Scientist: What is the target?

Colleague: It is the bacterial NGG1p interacting factor NIF3, or possibly one domain of it. The binding site is mostly helical, with a little strand at one edge, and mixes nonpolar side chains with acidic and other polar ones.

Scientist: The target sequence is: MSGSNKVKVWLTCPETHSEKLRMAIGDAGIGQIGNYSHCSFVTKGKGYFKPNNKADPHSGQKGKLEEVDEVVIEFVCEKEQIPLLKQIVEDNHPYEEVALDIFPLLNI

The starting design, a minibinder of 94 residues, is: NLSKAMLKMIRKAKIALMALMIKIMKAAGGLNAAVIRKNADKLVAAQEKAGFTKKEAKRITDEAAKGMKGKVTLEEAGNYFEEQLKKALRERQQ

The two are predicted to dock like this:
Amino acid sequence: MSGSNKVKVWLTCPETHSEKLRMAIGDAGIGQIGNYSHCSFVTKGKGYFKPNNKADPHSGQKGKLEEVDEVVIEFVCEKEQIPLLKQIVEDNHPYEEVALDIFPLLNI
Amino acid sequence: NLSKAMLKMIRKAKIALMALMIKIMKAAGGLNAAVIRKNADKLVAAQEKAGFTKKEAKRITDEAAKGMKGKVTLEEAGNYFEEQLKKALRERQQ
């Protein structure tokens, strides 16, 4: 199944932080396709969540279904870049509300 | 203990160092103390761009390499550098 050193990244981000995060990712060399840097695809949407009693409620209230405007940022990175990506996200995201999903890619 | 500006400086340096170490480990087939020392000039330059002096960056690089026992992951190497980056800035405050 997995024969590639590349992975697809799917992450959510508040719309207000999208540009900062995209630029930090690209500036670190993630999202390189051939001669093009800073490659990603952004989709606007609504995030839904209900904080429990243990959540740190940066936004919303415990026990209430919340809706936030956010984006999905999708890009390809190399497996070796995953620890770097994690560091960038940690540094640039305010962050109980981040989904960071990483999918292996087939080597085609 | 460390100011917000100093913490930002450490994070900037760590990200730059990790990005460079990815390139280094691909060329060398891994990361260890010898690989770090062989590439010390590049690692020092990355830290200088983040605001560390050349003297600090050389010491940080040497001390991080000393902490590496055998082959290390990128995350482990990043943490060894972070420890020394913090130490260097704490020393500035004294």

How do they meet?

Colleague: Every structure and outcome here is a computed prediction, with no assay behind it. The binder mainly uses its first helix, laying I15, M18 and I22 around the target's L84. The site runs from the target's E78 and E80 at one end to its D91 at the other. Each trial is compared with the baseline, the best design so far.

Scientist: The first trial is A to S at position 34, in the binder's second helix. A34 has no stable contact with the target. What happens?

Colleague: The substitution is predicted to be harmless, with no real gain. Serine makes no lasting contact either, so its hydroxyl probably has nothing to offer the interface. We keep alanine.

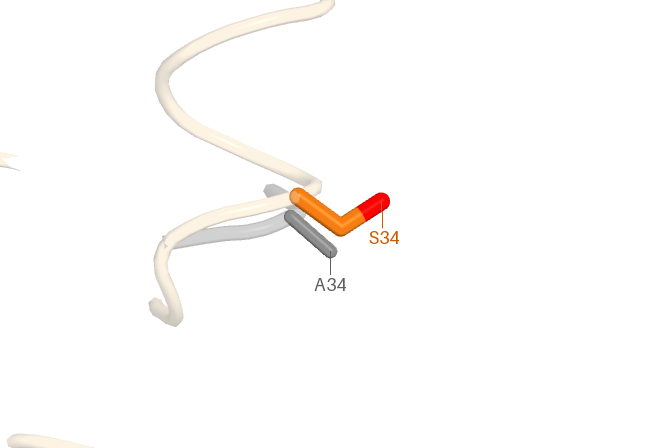
A to S at position 34, with no target residue near enough to draw; close-ups show the old side chain in gray, the new one in orange and target residues in blue. The close-ups each come from a single predicted structure, whose polar contacts are dashed; some don't hold up in repeat predictions, and the text doesn't count them.

Scientist: What about K to R at position 12? That lysine is in the first helix, without a steady partner on the target.

Colleague: Predicted affinity is about the same. Arginine preserves the positive charge but finds no steady partner in this design either, and the baseline stands.

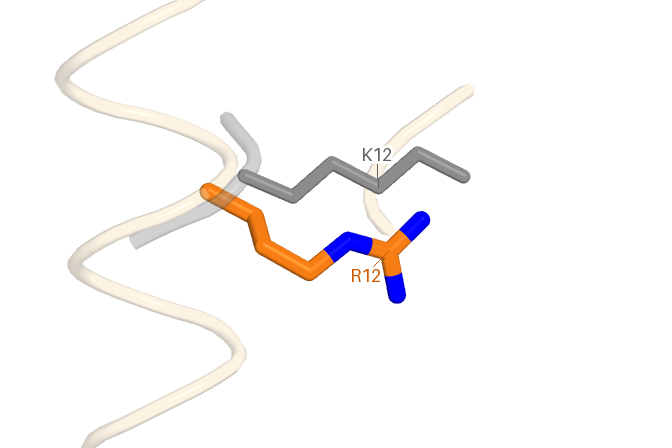
K to R at position 12, with no target residue close enough to show.

Scientist: Next door, R11 rests against the target's D91. How does R to L at position 11 fare?

Colleague: It gives a poorer predicted binder. L11 ends up against the target's E78 and E80, at the opposite end of the site, so the binder sits differently. Losing a positive charge beside D91 may remove something that holds the helix in place. R11 stays.

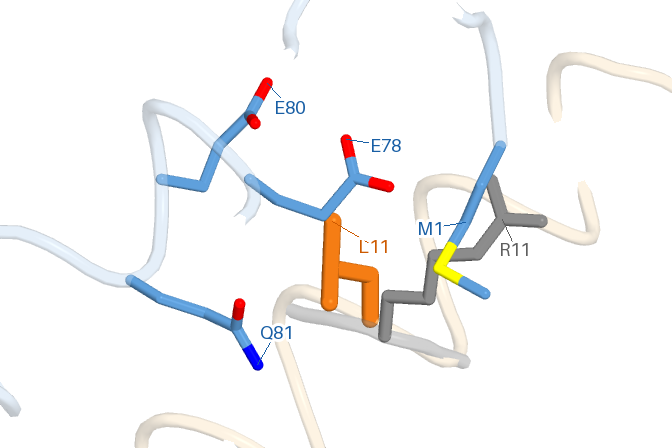
R to L at position 11, with the old binder laid onto the new pose and target residues M1, E78, E80 and Q81 drawn.

Scientist: Further along that helix, I22 touches the target's Q81 and L84. What does I to F at position 22 do?

Colleague: It is expected to enhance affinity, and becomes the baseline. F22 lies against the target's E78, E80 and Q81, and the binder's A19 now meets the target's A28. The broad ring probably covers the carbon portions of those polar side chains well. The predicted gain comes although R11 stops packing against D91 and the binder's K14 loses a hydrogen bond to the target's Q87.

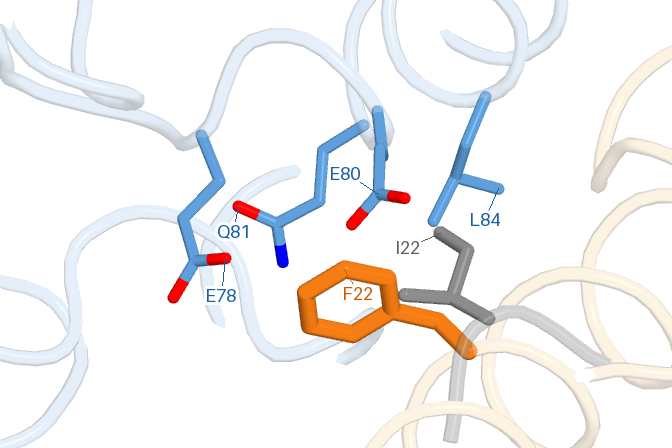
I to F at position 22, beside target residues E78, E80, Q81 and L84.

Scientist: In the binder's fourth helix, E75 now leans on the target's P83. And E to I at position 75?

Colleague: That is predicted to be very harmful, and the binder has no reliable placement. A nonpolar residue beside proline sounds reasonable, and the contacts don't explain so large a drop. Isoleucine's branching near the backbone may fit poorly here. Glutamate remains.

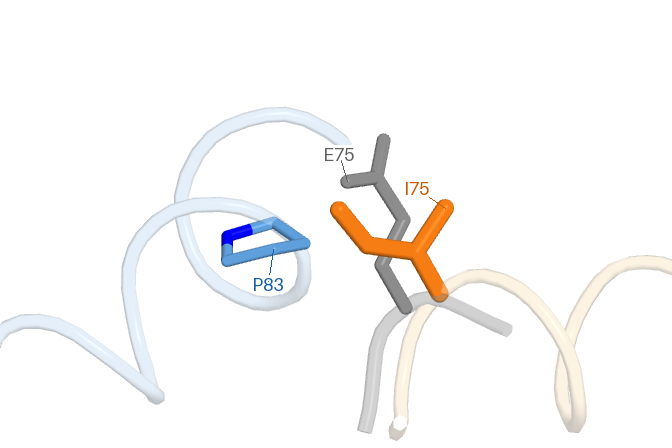
E to I at position 75, next to the target's P83.

Scientist: Back in the first helix, K26 forms a salt bridge with the target's E78. Suppose we take K to I at position 26.

Colleague: Predicted affinity is lower. I26 makes no consistent contact with the target. Being shorter and uncharged, it cannot replace the salt bridge, which is the likely cost. We retain lysine.

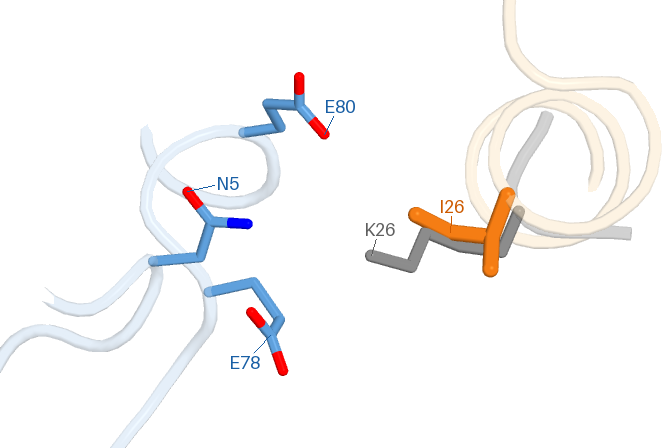
K to I at position 26, with target residues N5, E78 and E80.

Scientist: And K to L at position 26, replacing that same partner of E78?

Colleague: This is a much poorer predicted binder, with no dependable pose, so it is set aside too. Both substitutions remove the charge, suggesting that it matters more than nonpolar bulk here. The contacts don't say why leucine fares worse than isoleucine.

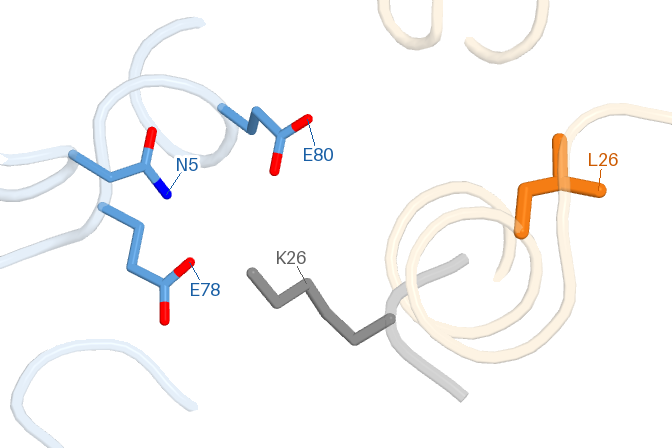
K to L at position 26, with the variant laid onto the earlier design's pose near target residues N5, E78 and E80.

Scientist: In the current baseline, R11 makes a salt bridge with the target's D91. What comes of M to replace it, that is, R to M at position 11?

Colleague: The substitution is expected to reduce affinity, so it is not kept. Methionine is long and flexible and still touches D91, but it cannot pair with the charge. Contact alone seems insufficient.

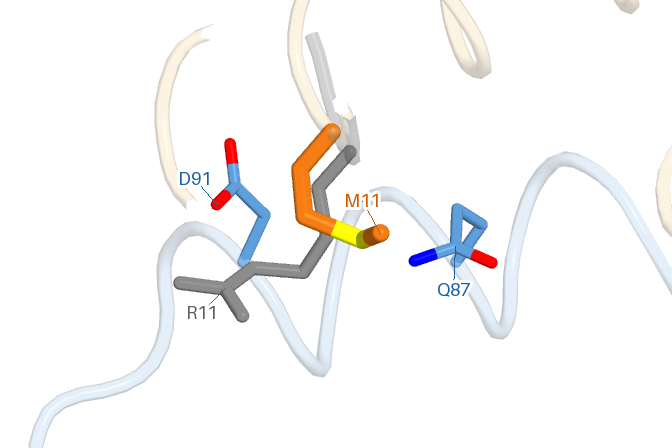
R to M at position 11, alongside the target's Q87 and D91.

Scientist: The binder's K14 lies against the target's Q87. How about K to Y at position 14?

Colleague: It is predicted to be harmful. Y14 still touches Q87, and R11 gains packing against the target's Q87, E90 and D91, but the binder's M18 loses the target's P83. The ring may nudge the helix, trading a central nonpolar contact for less useful ones. K14 is retained.

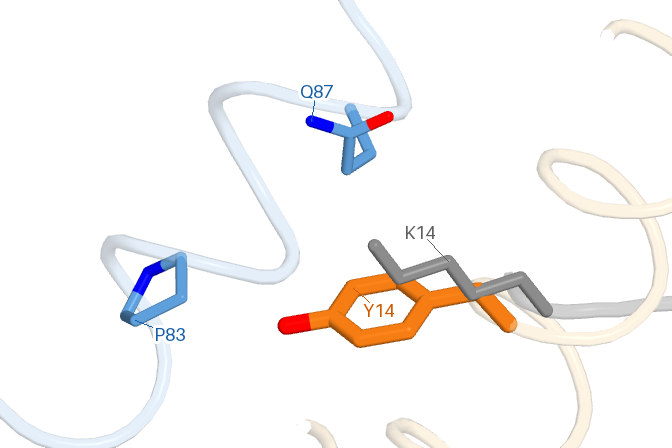
K to Y at position 14, near target residues P83 and Q87.

Scientist: Take F to Y at position 22, where the ring sits against the target's E78, E80 and Q81.

Colleague: Predicted affinity is far lower, and no trustworthy pose emerges. Tyrosine adds only a hydroxyl, which might crowd the site or be shielded from water without a suitable partner. With the pose uncertain, that is only a guess. Phenylalanine stays.

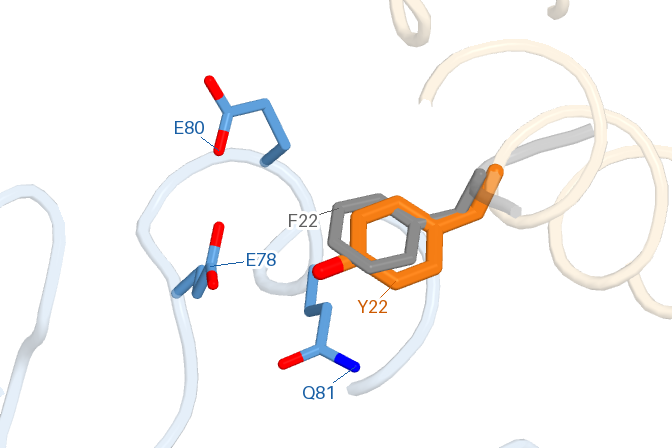
F to Y at position 22, with the target's E78, E80 and Q81.

Scientist: In this baseline, K12 only grazes the target's D91. What does K to R at position 12 do here?

Colleague: This time it is predicted to be helpful, and it becomes the baseline. R12 packs against D91 and forms a salt bridge with it. R11 moves its salt bridge from D91 to the target's E90, which it also packs against, and the binder's K8 gains a hydrogen bond to the backbone of D91.

The only sequence difference from the earlier attempt is F22, which may seat the helix so that arginine's longer reach becomes useful. A substitution's effect can depend on the rest of the design.

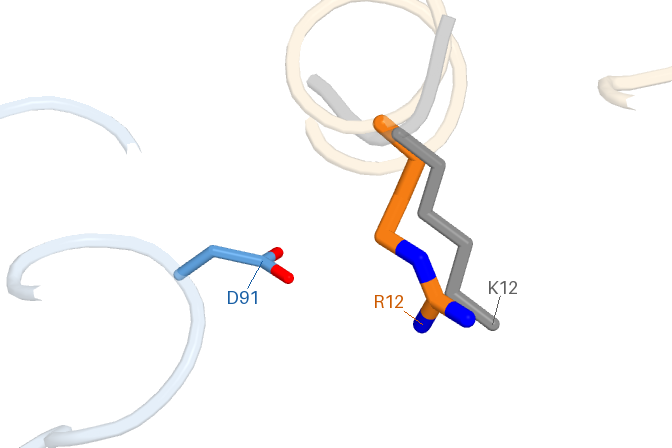
K to R at position 12, beside the target's D91.

Scientist: Midway along the first helix, M18 contacts the target's P83 and L84. What about M to I at position 18?

Colleague: That is expected to reduce affinity sharply, and the binder's placement becomes uncertain. Both residues are nonpolar, so shape is the likely issue: slender methionine can bend into spaces that shorter, branched isoleucine cannot. M18 remains.

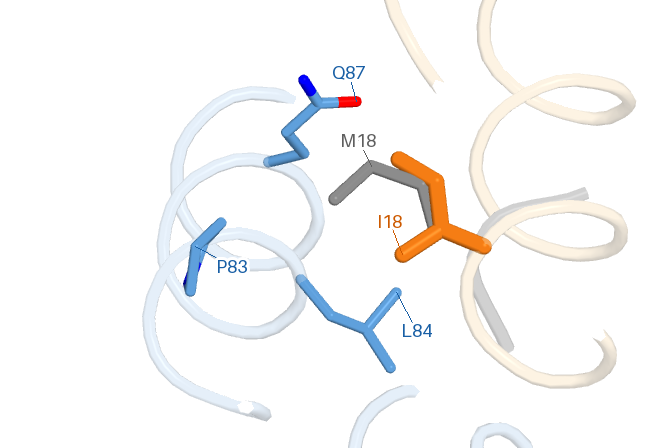
M to I at position 18, with target residues P83, L84 and Q87.

Scientist: Q93, at the end of the binder's fourth helix, has no lasting target contact. Does Q to M at position 93 matter?

Colleague: Predicted affinity is essentially unchanged. M93 doesn't engage the target either. The salt bridge between R11 and the target's E90 drops out, which this distant substitution doesn't readily explain. The baseline is unchanged.

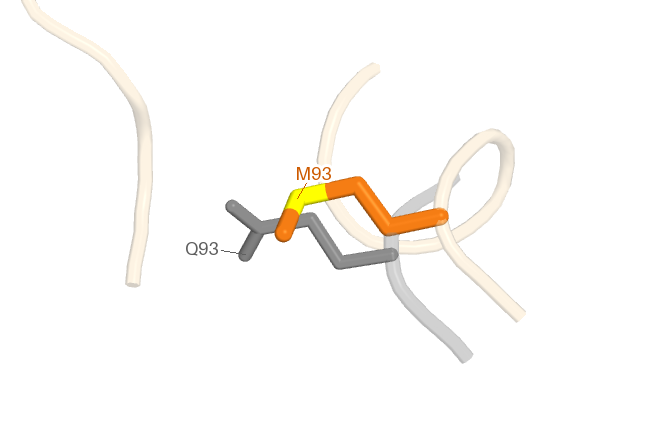
Q to M at position 93, with no target residue within drawing range.

Scientist: Now R to V at position 12, where arginine packs and pairs with the target's D91.

Colleague: The result is a poorer predicted binder. V12 has no stable contact, K8 loses its hydrogen bond to the D91 backbone, and R11 leaves E90 to pair with D91 again. This suggests that R12, by occupying D91, frees R11 for E90. We keep R12.

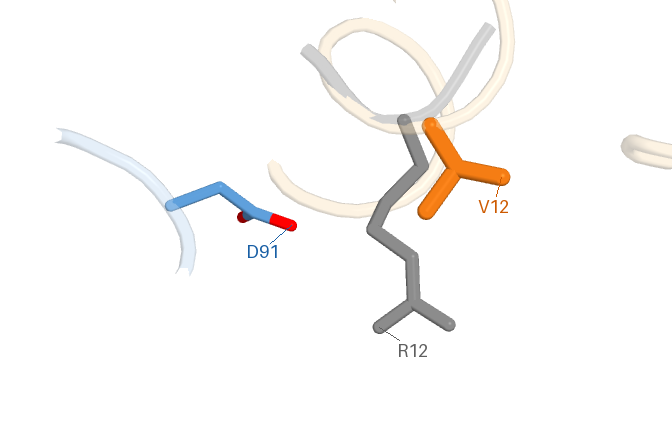
R to V at position 12, next to the target's D91.

Scientist: What of R to Q at position 37? That arginine, in the second helix, has no regular contact with the target.

Colleague: It is predicted to be harmless but no improvement, so it isn't adopted. Q37 also stays clear of the target. Positive charge seems to matter where it meets an acidic partner, and this one has none.

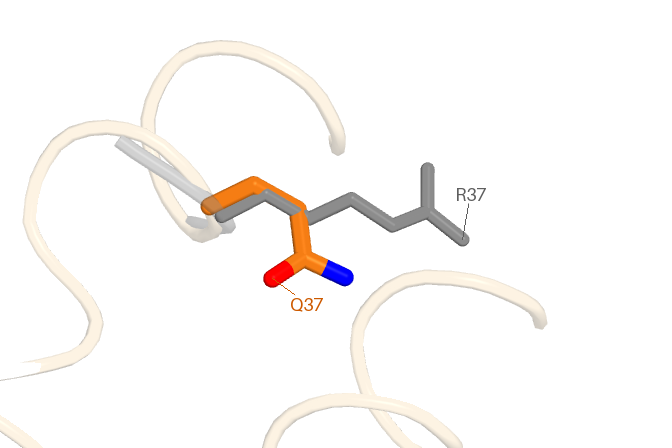
R to Q at position 37, with no target residue nearby to draw.

Scientist: R11 touches the target's E90 and D91 and is salt-bridged to E90. How does R to Q at position 11 turn out?

Colleague: Predicted affinity falls. Q11 still touches D91, and K14 regains its hydrogen bond to Q87, but both K8 and R12 lose their salt bridges to D91. Leucine, methionine and glutamine all fall short here, so the charge probably matters, perhaps also by steadying its neighbours. Arginine stays.

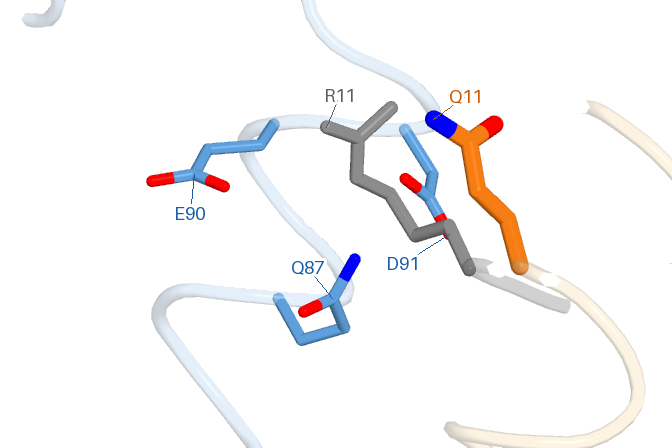
R to Q at position 11, with target residues Q87, E90 and D91.

Scientist: A34 still has no steady target contact. What does A to S at position 34 do in this baseline?

Colleague: Again it is predicted to make no real difference, and we keep alanine. S34 remains off the interface, so the changes in the first helix apparently give it no new role.

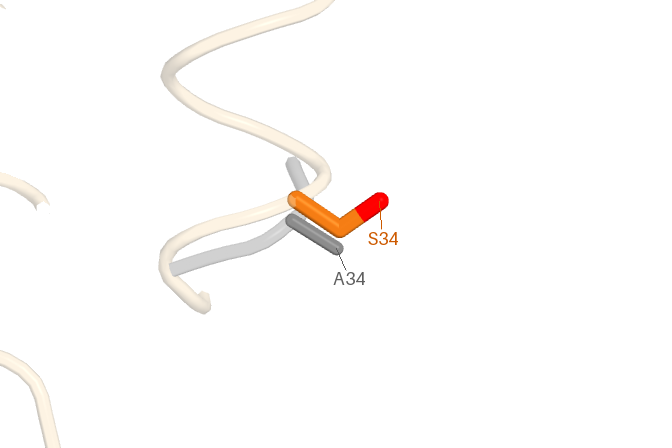
A to S at position 34, with no target residue close enough to appear.

Scientist: In the first helix, K8 has a salt bridge to the target's D91 and a hydrogen bond to its backbone. And K to E at position 8?

Colleague: The substitution is predicted to be very harmful and is dropped. The binder takes a different pose, in which E8 has no steady contact. Reversing the charge probably turns attraction to D91 into repulsion.

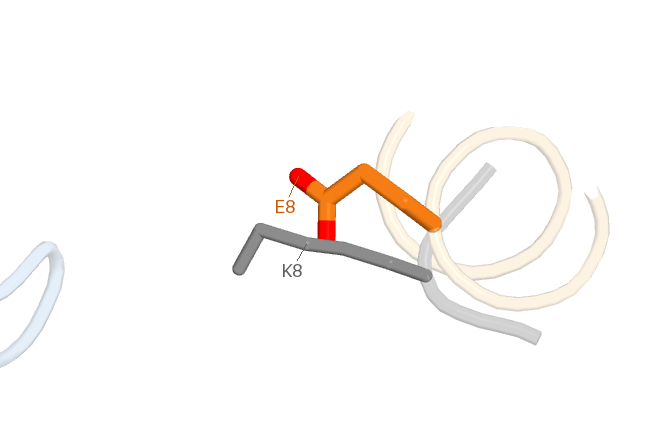
K to E at position 8, with the old binder laid onto the new pose and no target residue near enough to draw.

Scientist: Which design is best overall?

Colleague: The one carrying I to F at position 22 and K to R at position 12. It is a far better predicted binder than the start, and its interface is modelled with confidence. Its sequence is: NLSKAMLKMIRRAKIALMALMFKIMKAAGGLNAAVIRKNADKLVAAQEKAGFTKKEAKRITDEAAKGMKGKVTLEEAGNYFEEQLKKALRERQQ

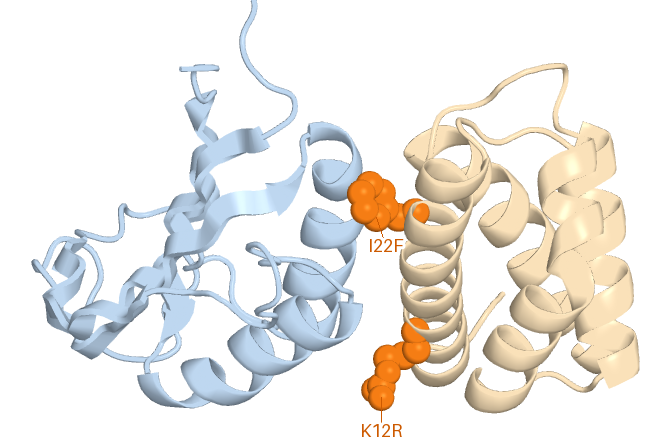
The whole final complex, with the target in pale blue, the binder in pale orange and side chains that differ from the start as orange spheres.

Scientist: So what does this target want from a binder?

Colleague: The predictions favor a helix with a nonpolar middle and positive charges on both sides of it. On one side, the binder's K8, R11 and R12 engage the target's E90 and D91. On the other, its K26 pairs with the target's E78.

Between them, they favor flexible methionine at position 18 against the target's P83 and L84, and phenylalanine at position 22 against its E78, E80 and Q81. Lysine is preferred to tyrosine at position 14, and glutamate to isoleucine at position 75. The binder's I15, A19 and M25 also line the interface, though no trial tests them, while the substitutions at positions 34, 37 and 93 matter little.

The predictions argue against removing or reversing the charges that face the target's acids, adding a hydroxyl to the ring at position 22, or putting branched isoleucine at position 18.